The target is a DUF1877 domain-containing protein from Myroides.

Target sequence: MGMISNLLRVSQEELTSYVQDSSLFEDRIYQDYDENNIDTALVDIDKSWETIAFLFGNGEDDYLESPLAKAIFGSHTLDESQDIGYGPARFVTTEQVKEINELLSQLSNEELRKRFSPEKLEQEEIYPSFWSEADEDEIWEYLSDNINTIREIYSTAAKNDEAVITFIN

Starting minibinder: QPPTALEILLEYLRRHRPGEADQLEALIEEKGVSEEEVERYVEKRKRLSNRIIGMLFIEWLQDKQ

In silico complex, binder last:
């Protein structure tokens, strides 16, 4: 059983409608897809969300308060009464998306790899606990793939003047 | 006197997910973790939603040995 973090690019018009009626957001994320109808706006980073936030916050005790934490967890709540698995969806505005994209462009995978320490992740009890199940290079490849997914969705959203909705299910 | 992060979490879970609240309290007692260790775990994560903290906390305690 795991907690999967998802990110959805949305136009300002879509965001406005979801804030006004969160059932429309549920319809959007639970719609049926067939093999020929791929949703390019909705991606996930699997279970890597706390680990990546820890790297973005340079392994500090206040990593969830760091500037890039909102890239994963948002800064506004869509509907406080909604529960789509592990609480309500959150979001970052179109202006915040551009700020996040700029910060991400200044933080290379090379630098993030220097911050990566399986020993420290275990000491700080950072989710998930699979550190004992895979070697360091396999863990880094998994993390870097998900970091790149984050980079791509924020770069695309910034170009499109879109917001990003985040949720865990 | 303001409530601690753990008290806030337990109140949320008792109201919304009482089975998980019972499970969490039982795990804290069974594993014998100190109140200080538990409070530090929850406090570090207080920026996350209580639903997420509850599940992380249960998984953490279940894996503890």
């Amino acid at each position: 059983m795991g907690m999967i973090s998802n990110l959805l690019r949305v136009s300002q018009e879509e965001l406005t409608s979801y804030v006004q009626d969160s059932s429309l957001f549920e319809d959007r994320i639970y719609q049926d897809y067939d093999e020929n109808n791929i949703d390019t706006a909705l991606v996930d980073i699997d279970k890597s969300w706390e680990t990546i936030a820890f790297l973005f916050g340079n392994g500090e005790d206040d990593y969830l308060e760091s500037p890039l934490a909102k890239a994963i967890f948002g800064s506004h709540t869509l509907d406080e009464s909604q529960d789509i698995g592990y609480g309500p969806a959150r979001f970052v505005t179109t202006e915040q998306v551009k700020e996040i994209n700029e910060l991400l462009s200044q933080l290379s995978n090379e630098e993030l790899r220097k911050r990566f320490s399986p020993e420290k992740l275990e000491q700080e009890e950072i989710y998930p606990s699979f550190w004992s199940e895979a070697d360091e290079d396999e863990i880094w490849e998994y993390l870097s793939d998900n970091i790149n997914t984050i980079r791509e969705i924020y770069s695309t959203a910034a170009k499109n003047d879109e917001a990003v909705i985040t949720f865990i299910n | 006197q303001p409530p601690t992060a753990l008290e806030i979490l337990l109140e949320y879970l008792r109201r919304h997910r009482p089975g998980e609240a019972d499970q969490l309290e039982a795990l804290i007692e069974e594993k014998g973790v100190s109140e200080e260790e538990v409070e530090r775990y929850v406090e570090k994560r207080k920026r996350l939603s209580n639903r997420i903290i509850g599940m992380l906390f249960i998984e953490w305690l279940q894996d503890k040995q």

Every structure and outcome here is a computed prediction, and none has been checked by experiment.

## Round 1: Arg47→Pro

The binder's loop residue Arg47 rests against target Leu64 and Glu65, forming a salt bridge with the latter. Proline performs about as well in silico, so the starting design remains the baseline. Pro47 still touches both residues, which suggests that the salt bridge is dispensable.

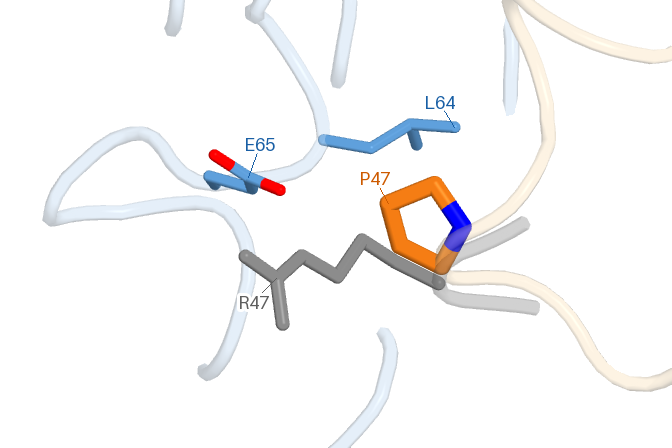
Arg47→Pro, with the old side chain in gray, the new one in orange, and target Leu64 and Glu65 in blue. Throughout, dashed lines are the polar contacts of just the one model drawn; the text counts only contacts that most of the models share.

## Round 2: Arg45→Tyr + Leu48→Tyr + Ile52→Met

Binder Arg45 pairs with target Glu50 and hydrogen-bonds to the Glu125 backbone. Leu48 touches target Leu64 and Phe73, and Ile52 meets target Trp49 and Tyr86. The variant underperforms in silico and is dropped. It has no reliable predicted placement, perhaps because polar and hydrophobic contacts are disturbed together.

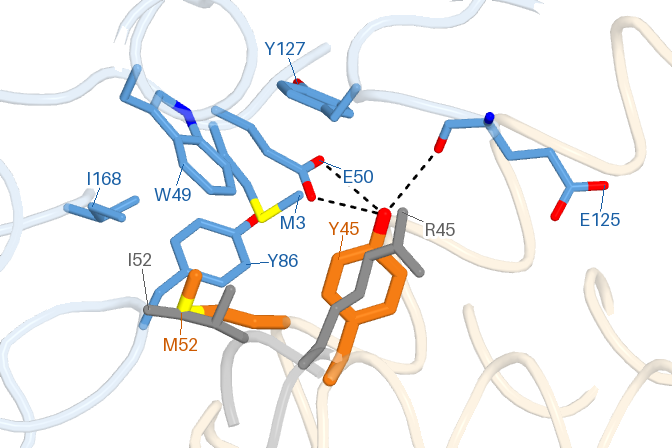
Arg45→Tyr and Ile52→Met, with target residues including Trp49, Glu50, Tyr86 and Glu125.

## Round 3: Leu48→Val

This mutation shortens the binder side chain lying against target Leu64 and Phe73. It underperforms badly in silico and is discarded. No dependable binding mode emerges; valine, though hydrophobic, probably lacks the reach for this patch.

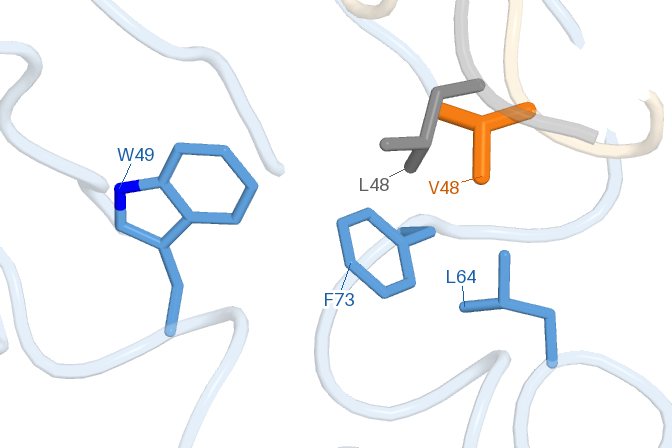
Leu48→Val near target Trp49, Leu64 and Phe73.

## Round 4: Glu59→Pro

Glu59, in the binder's fourth helix, only grazes target Met1, Met3 and Tyr127. Proline underperforms by a wide margin, and the baseline stands. The modelled complex becomes uncertain, likely because proline cannot donate a backbone hydrogen bond and distorts a helix bearing much of the interface.

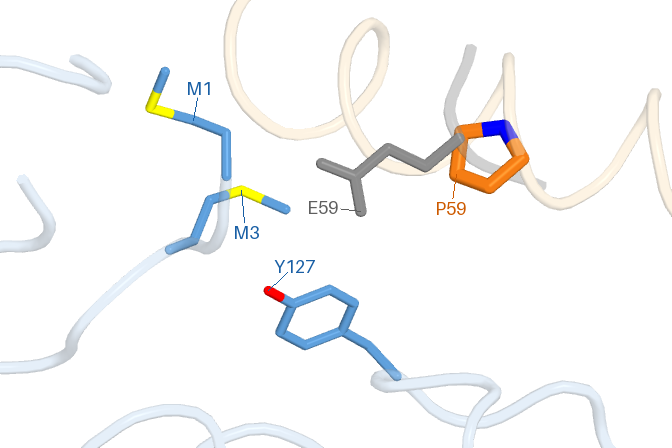
Glu59→Pro beside target Met1, Met3 and Tyr127.

## Round 5: Ile52→Leu

On the same helix, Ile52 contacts target Trp49 and Tyr86. Leucine outperforms it in silico and enters the baseline. Leu52 keeps target Trp49 and trades Tyr86 for Ile168, so branching farther from the backbone may fit this hydrophobic surface better.

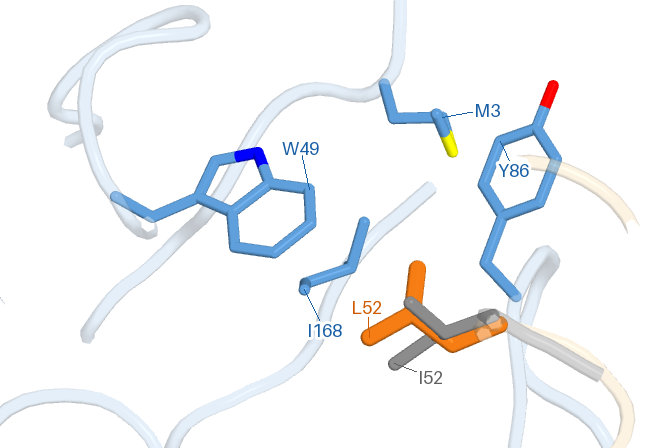
Ile52→Leu among target Met3, Trp49, Tyr86 and Ile168.

## Round 6: Arg47→Tyr + Met55→Ile + Trp60→Arg

Binder Arg47 pairs with target Glu65, Met55 touches target Met3 and Tyr86, and Trp60 leans on and hydrogen-bonds to target Glu125. In silico, the combination greatly underperforms and is set aside. Without a trustworthy placement, the contacts cannot show which mutation is responsible.

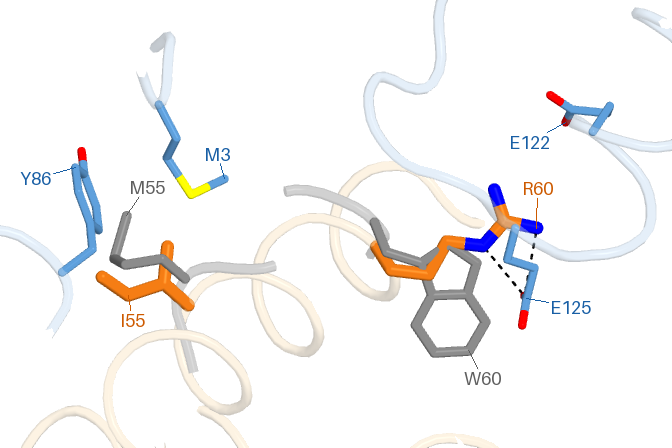
Met55→Ile and Trp60→Arg with target Met3, Tyr86, Glu122 and Glu125.

## Round 7: Arg51→Glu + Trp60→Arg

Arg51, in the fourth helix, engages a target loop: it pairs with Asp83, hydrogen-bonds to the Gly85 backbone, and touches Tyr86 and Gly87. Trp60 contacts target Glu125. This variant outperforms the baseline in silico and replaces it.

Arg60 forms salt bridges with target Glu122 and Glu125, while binder Arg17 leaves target Asp83 for Gly85 and Tyr86. These gains plausibly outweigh repulsion between Glu51 and target Asp83, though neither mutation is tested alone.

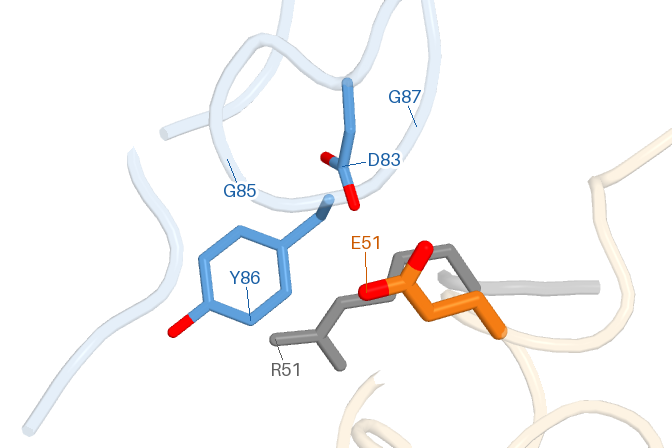
Arg51→Glu beside target Asp83, Gly85, Tyr86 and Gly87.

## Round 8: Met55→Leu + Glu59→Met

Binder Met55 now rests on target Tyr86, and Glu59 on target Tyr127. The double mutant strongly underperforms in silico and is not kept. Leu55 retains its contact, Met59 adds target Met1, Gly2 and Met3, and Leu52 loses target Tyr86. These changes do not readily explain so large a drop.

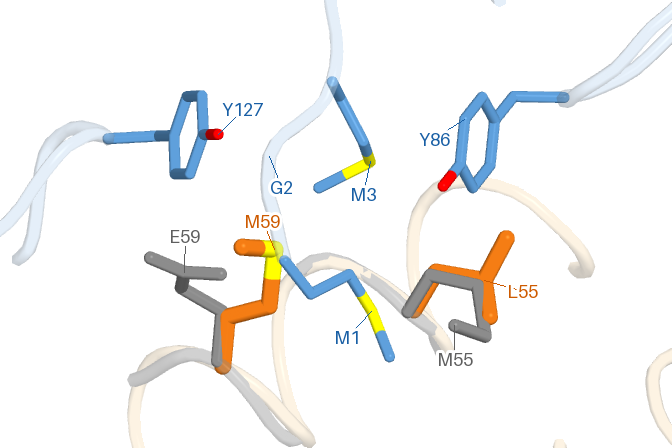
Met55→Leu and Glu59→Met with target Met1, Gly2, Met3, Tyr86 and Tyr127.

## Round 9: Arg45→Glu + Arg47→Leu + Leu48→Arg

Binder Arg45 and Arg47 pair with target Glu50 and Glu65 respectively, while Leu48 covers target Leu64 and Phe73. The baseline stays, as the variant severely underperforms in silico. Its placement is unresolved. Likely culprits are an acid facing target Glu50 and a charge on the hydrophobic patch.

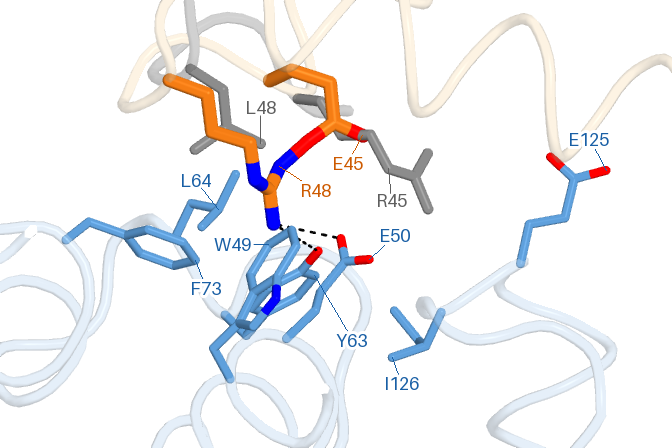
Arg45→Glu and Leu48→Arg with target residues including Glu50, Leu64, Phe73 and Glu125.

## Round 10: Leu56→Ile

From the fourth helix, Leu56 reaches target Met3, Trp49 and Tyr127. Isoleucine outperforms it in silico and is carried forward. Ile56 has the same partners, and binder Leu52 gains target Met3, hinting at a snugger fit.

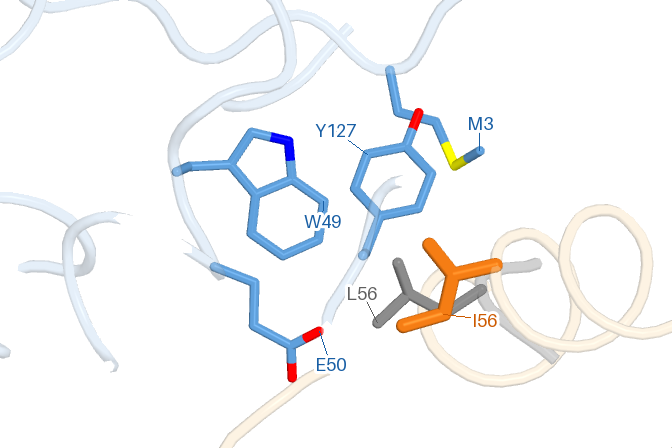
Leu56→Ile among target Met3, Trp49, Glu50 and Tyr127.

## Round 11: Ser49→Leu

The binder's loop residue Ser49 hydrogen-bonds to the backbone of target Tyr86. With leucine, the design underperforms heavily in silico, so serine stays. Leu49 touches target Gly87 and Pro88, apparently a poor exchange for the lost hydrogen bond.

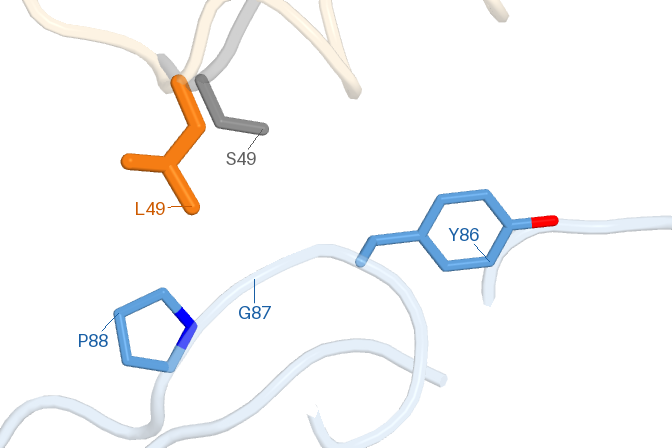
Ser49→Leu near target Tyr86, Gly87 and Pro88.

## Round 12: Gln1→Ser

Gln1, at the binder's N-terminus, makes no lasting contact with the target. The mutant roughly ties in silico, leaving the baseline unchanged. Ser1 also stays off the interface, presumably why it matters little.

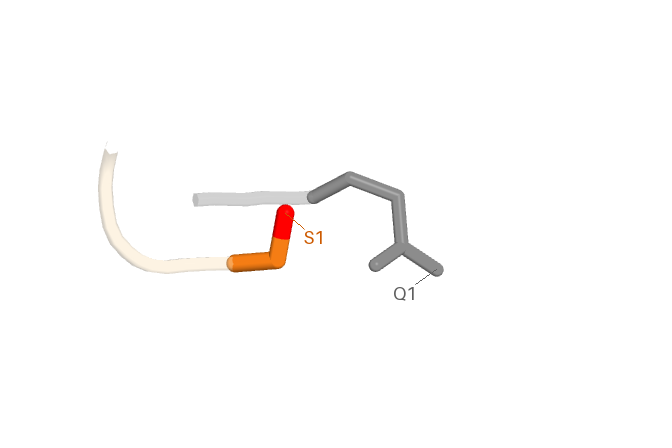
Gln1→Ser, with no target residue near enough to draw.

## Round 13: Lys44→Trp + Arg45→Gln + Ile56→Asn

In the binder's third helix, Lys44 touches target Tyr63 and pairs with Glu124, while Arg45 pairs with target Glu50. Ile56 meets target Met3, Trp49 and Tyr127. The variant underperforms by a large margin and is rejected. It cannot be placed with confidence, plausibly because it removes complementary charges and makes a hydrophobic position polar.

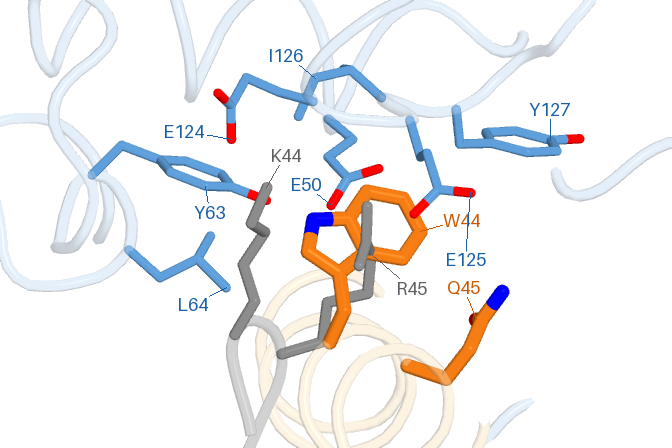
Lys44→Trp and Arg45→Gln, overlaid on the earlier design's pose, with target residues including Glu50, Tyr63 and Glu124.

## Round 14: Tyr41→Phe + Ser49→Asn + Glu59→Asp

Tyr41, in the third helix, lies against target Glu125. Ser49 hydrogen-bonds to the target's Tyr86 backbone, and Glu59 to target Tyr127. Together the mutations outperform the baseline in silico, and all are adopted.

Phe41 and Asn49 preserve their predecessors' contacts. Asp59 still touches target Tyr127 but hydrogen-bonds to Ser129, which loses its bond to binder Asp63. The shorter acid may suit this target loop, although its contribution is not isolated.

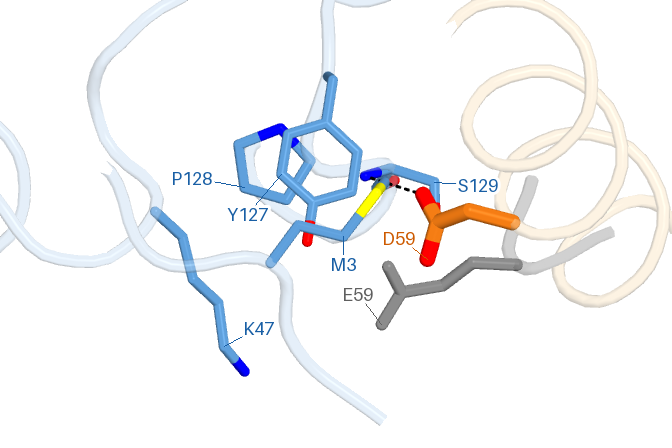
Glu59→Asp with target residues including Tyr127, Pro128 and Ser129.

## Round 15: Leu48→Asp

Binder Leu48 still sits against target Leu64 and Phe73. Aspartate underperforms drastically in silico, and leucine is retained. Asp48 finds no stable partner, and binder Lys44, Arg45 and Arg47 each lose packing, suggesting that leucine anchors this whole stretch.

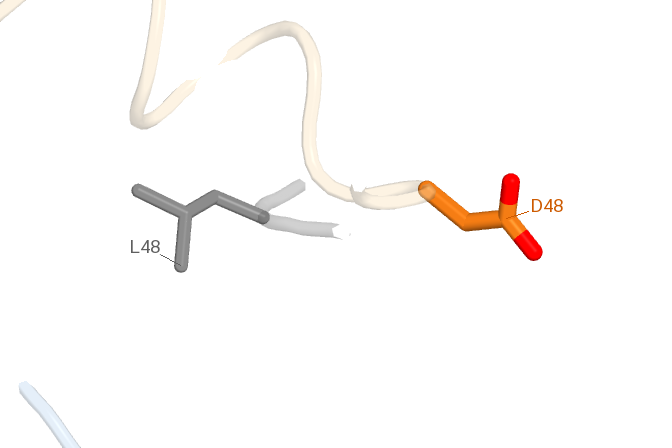
Leu48→Asp, with the old binder overlaid on the new pose and no target residue near enough to draw.

## Round 16: Arg47→Pro + Gln65→Asn

Binder Arg47 touches target Leu64 and Glu65, while the binder's terminal Gln65 has no persistent partner. The variant comes out about level in silico and is not adopted. Pro47 keeps target Leu64 and Asn65 remains unengaged, again implying that target Glu65 contributes little.

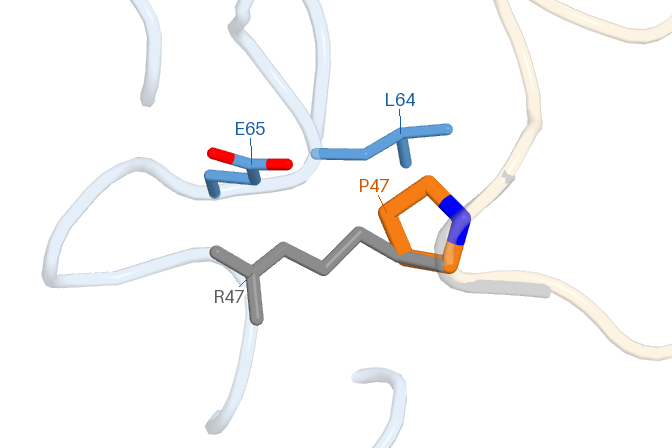
Arg47→Pro beside target Leu64 and Glu65.

## The resulting design

The best design carries Tyr41→Phe + Ser49→Asn + Arg51→Glu + Ile52→Leu + Leu56→Ile + Glu59→Asp + Trp60→Arg. It far outperforms the start in silico, with a confidently predicted interface.

Final sequence: QPPTALEILLEYLRRHRPGEADQLEALIEEKGVSEEEVERFVEKRKRLNNELIGMIFIDRLQDKQ

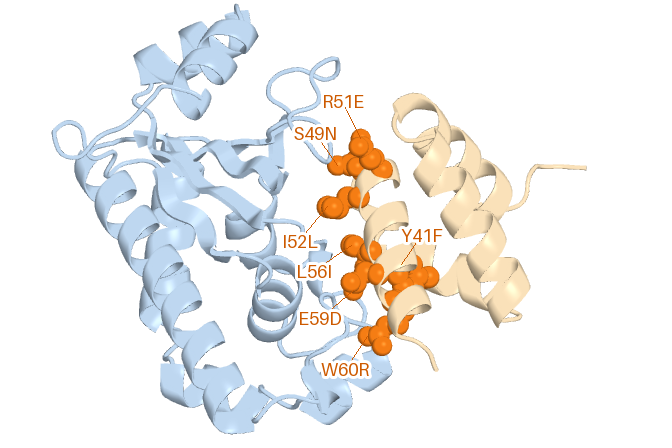
The final complex, with the target in pale blue, the binder in pale orange and the mutated side chains as orange spheres.

## What the target wants

The predictions favor precisely shaped hydrophobic side chains on the binder: Leu48 against target Leu64 and Phe73, Leu52 against target Trp49 and Ile168, and Ile56 against target Trp49 and Tyr127. Met55 adds contact with target Met1, Met3 and Tyr86, though its replacements are tested only in combination.

Around these, the favored design presents positive Lys44, Arg45 and Arg60 to target Glu124, Glu50 and Glu122 respectively. It also offers an aromatic ring at 41 to target Glu125, a small polar residue at 49 to the target's Tyr86 backbone, and aspartate at 59 to target Ser129. Much of this evidence comes from grouped mutations. The binder's termini appear tolerant, and position 47 accepts proline.

The predictions disfavor shortening or charging Leu48, putting leucine at 49, and placing proline at 59 in the interface helix. Every combination that removes Lys44 or Arg45 also underperforms, so those charges are best kept.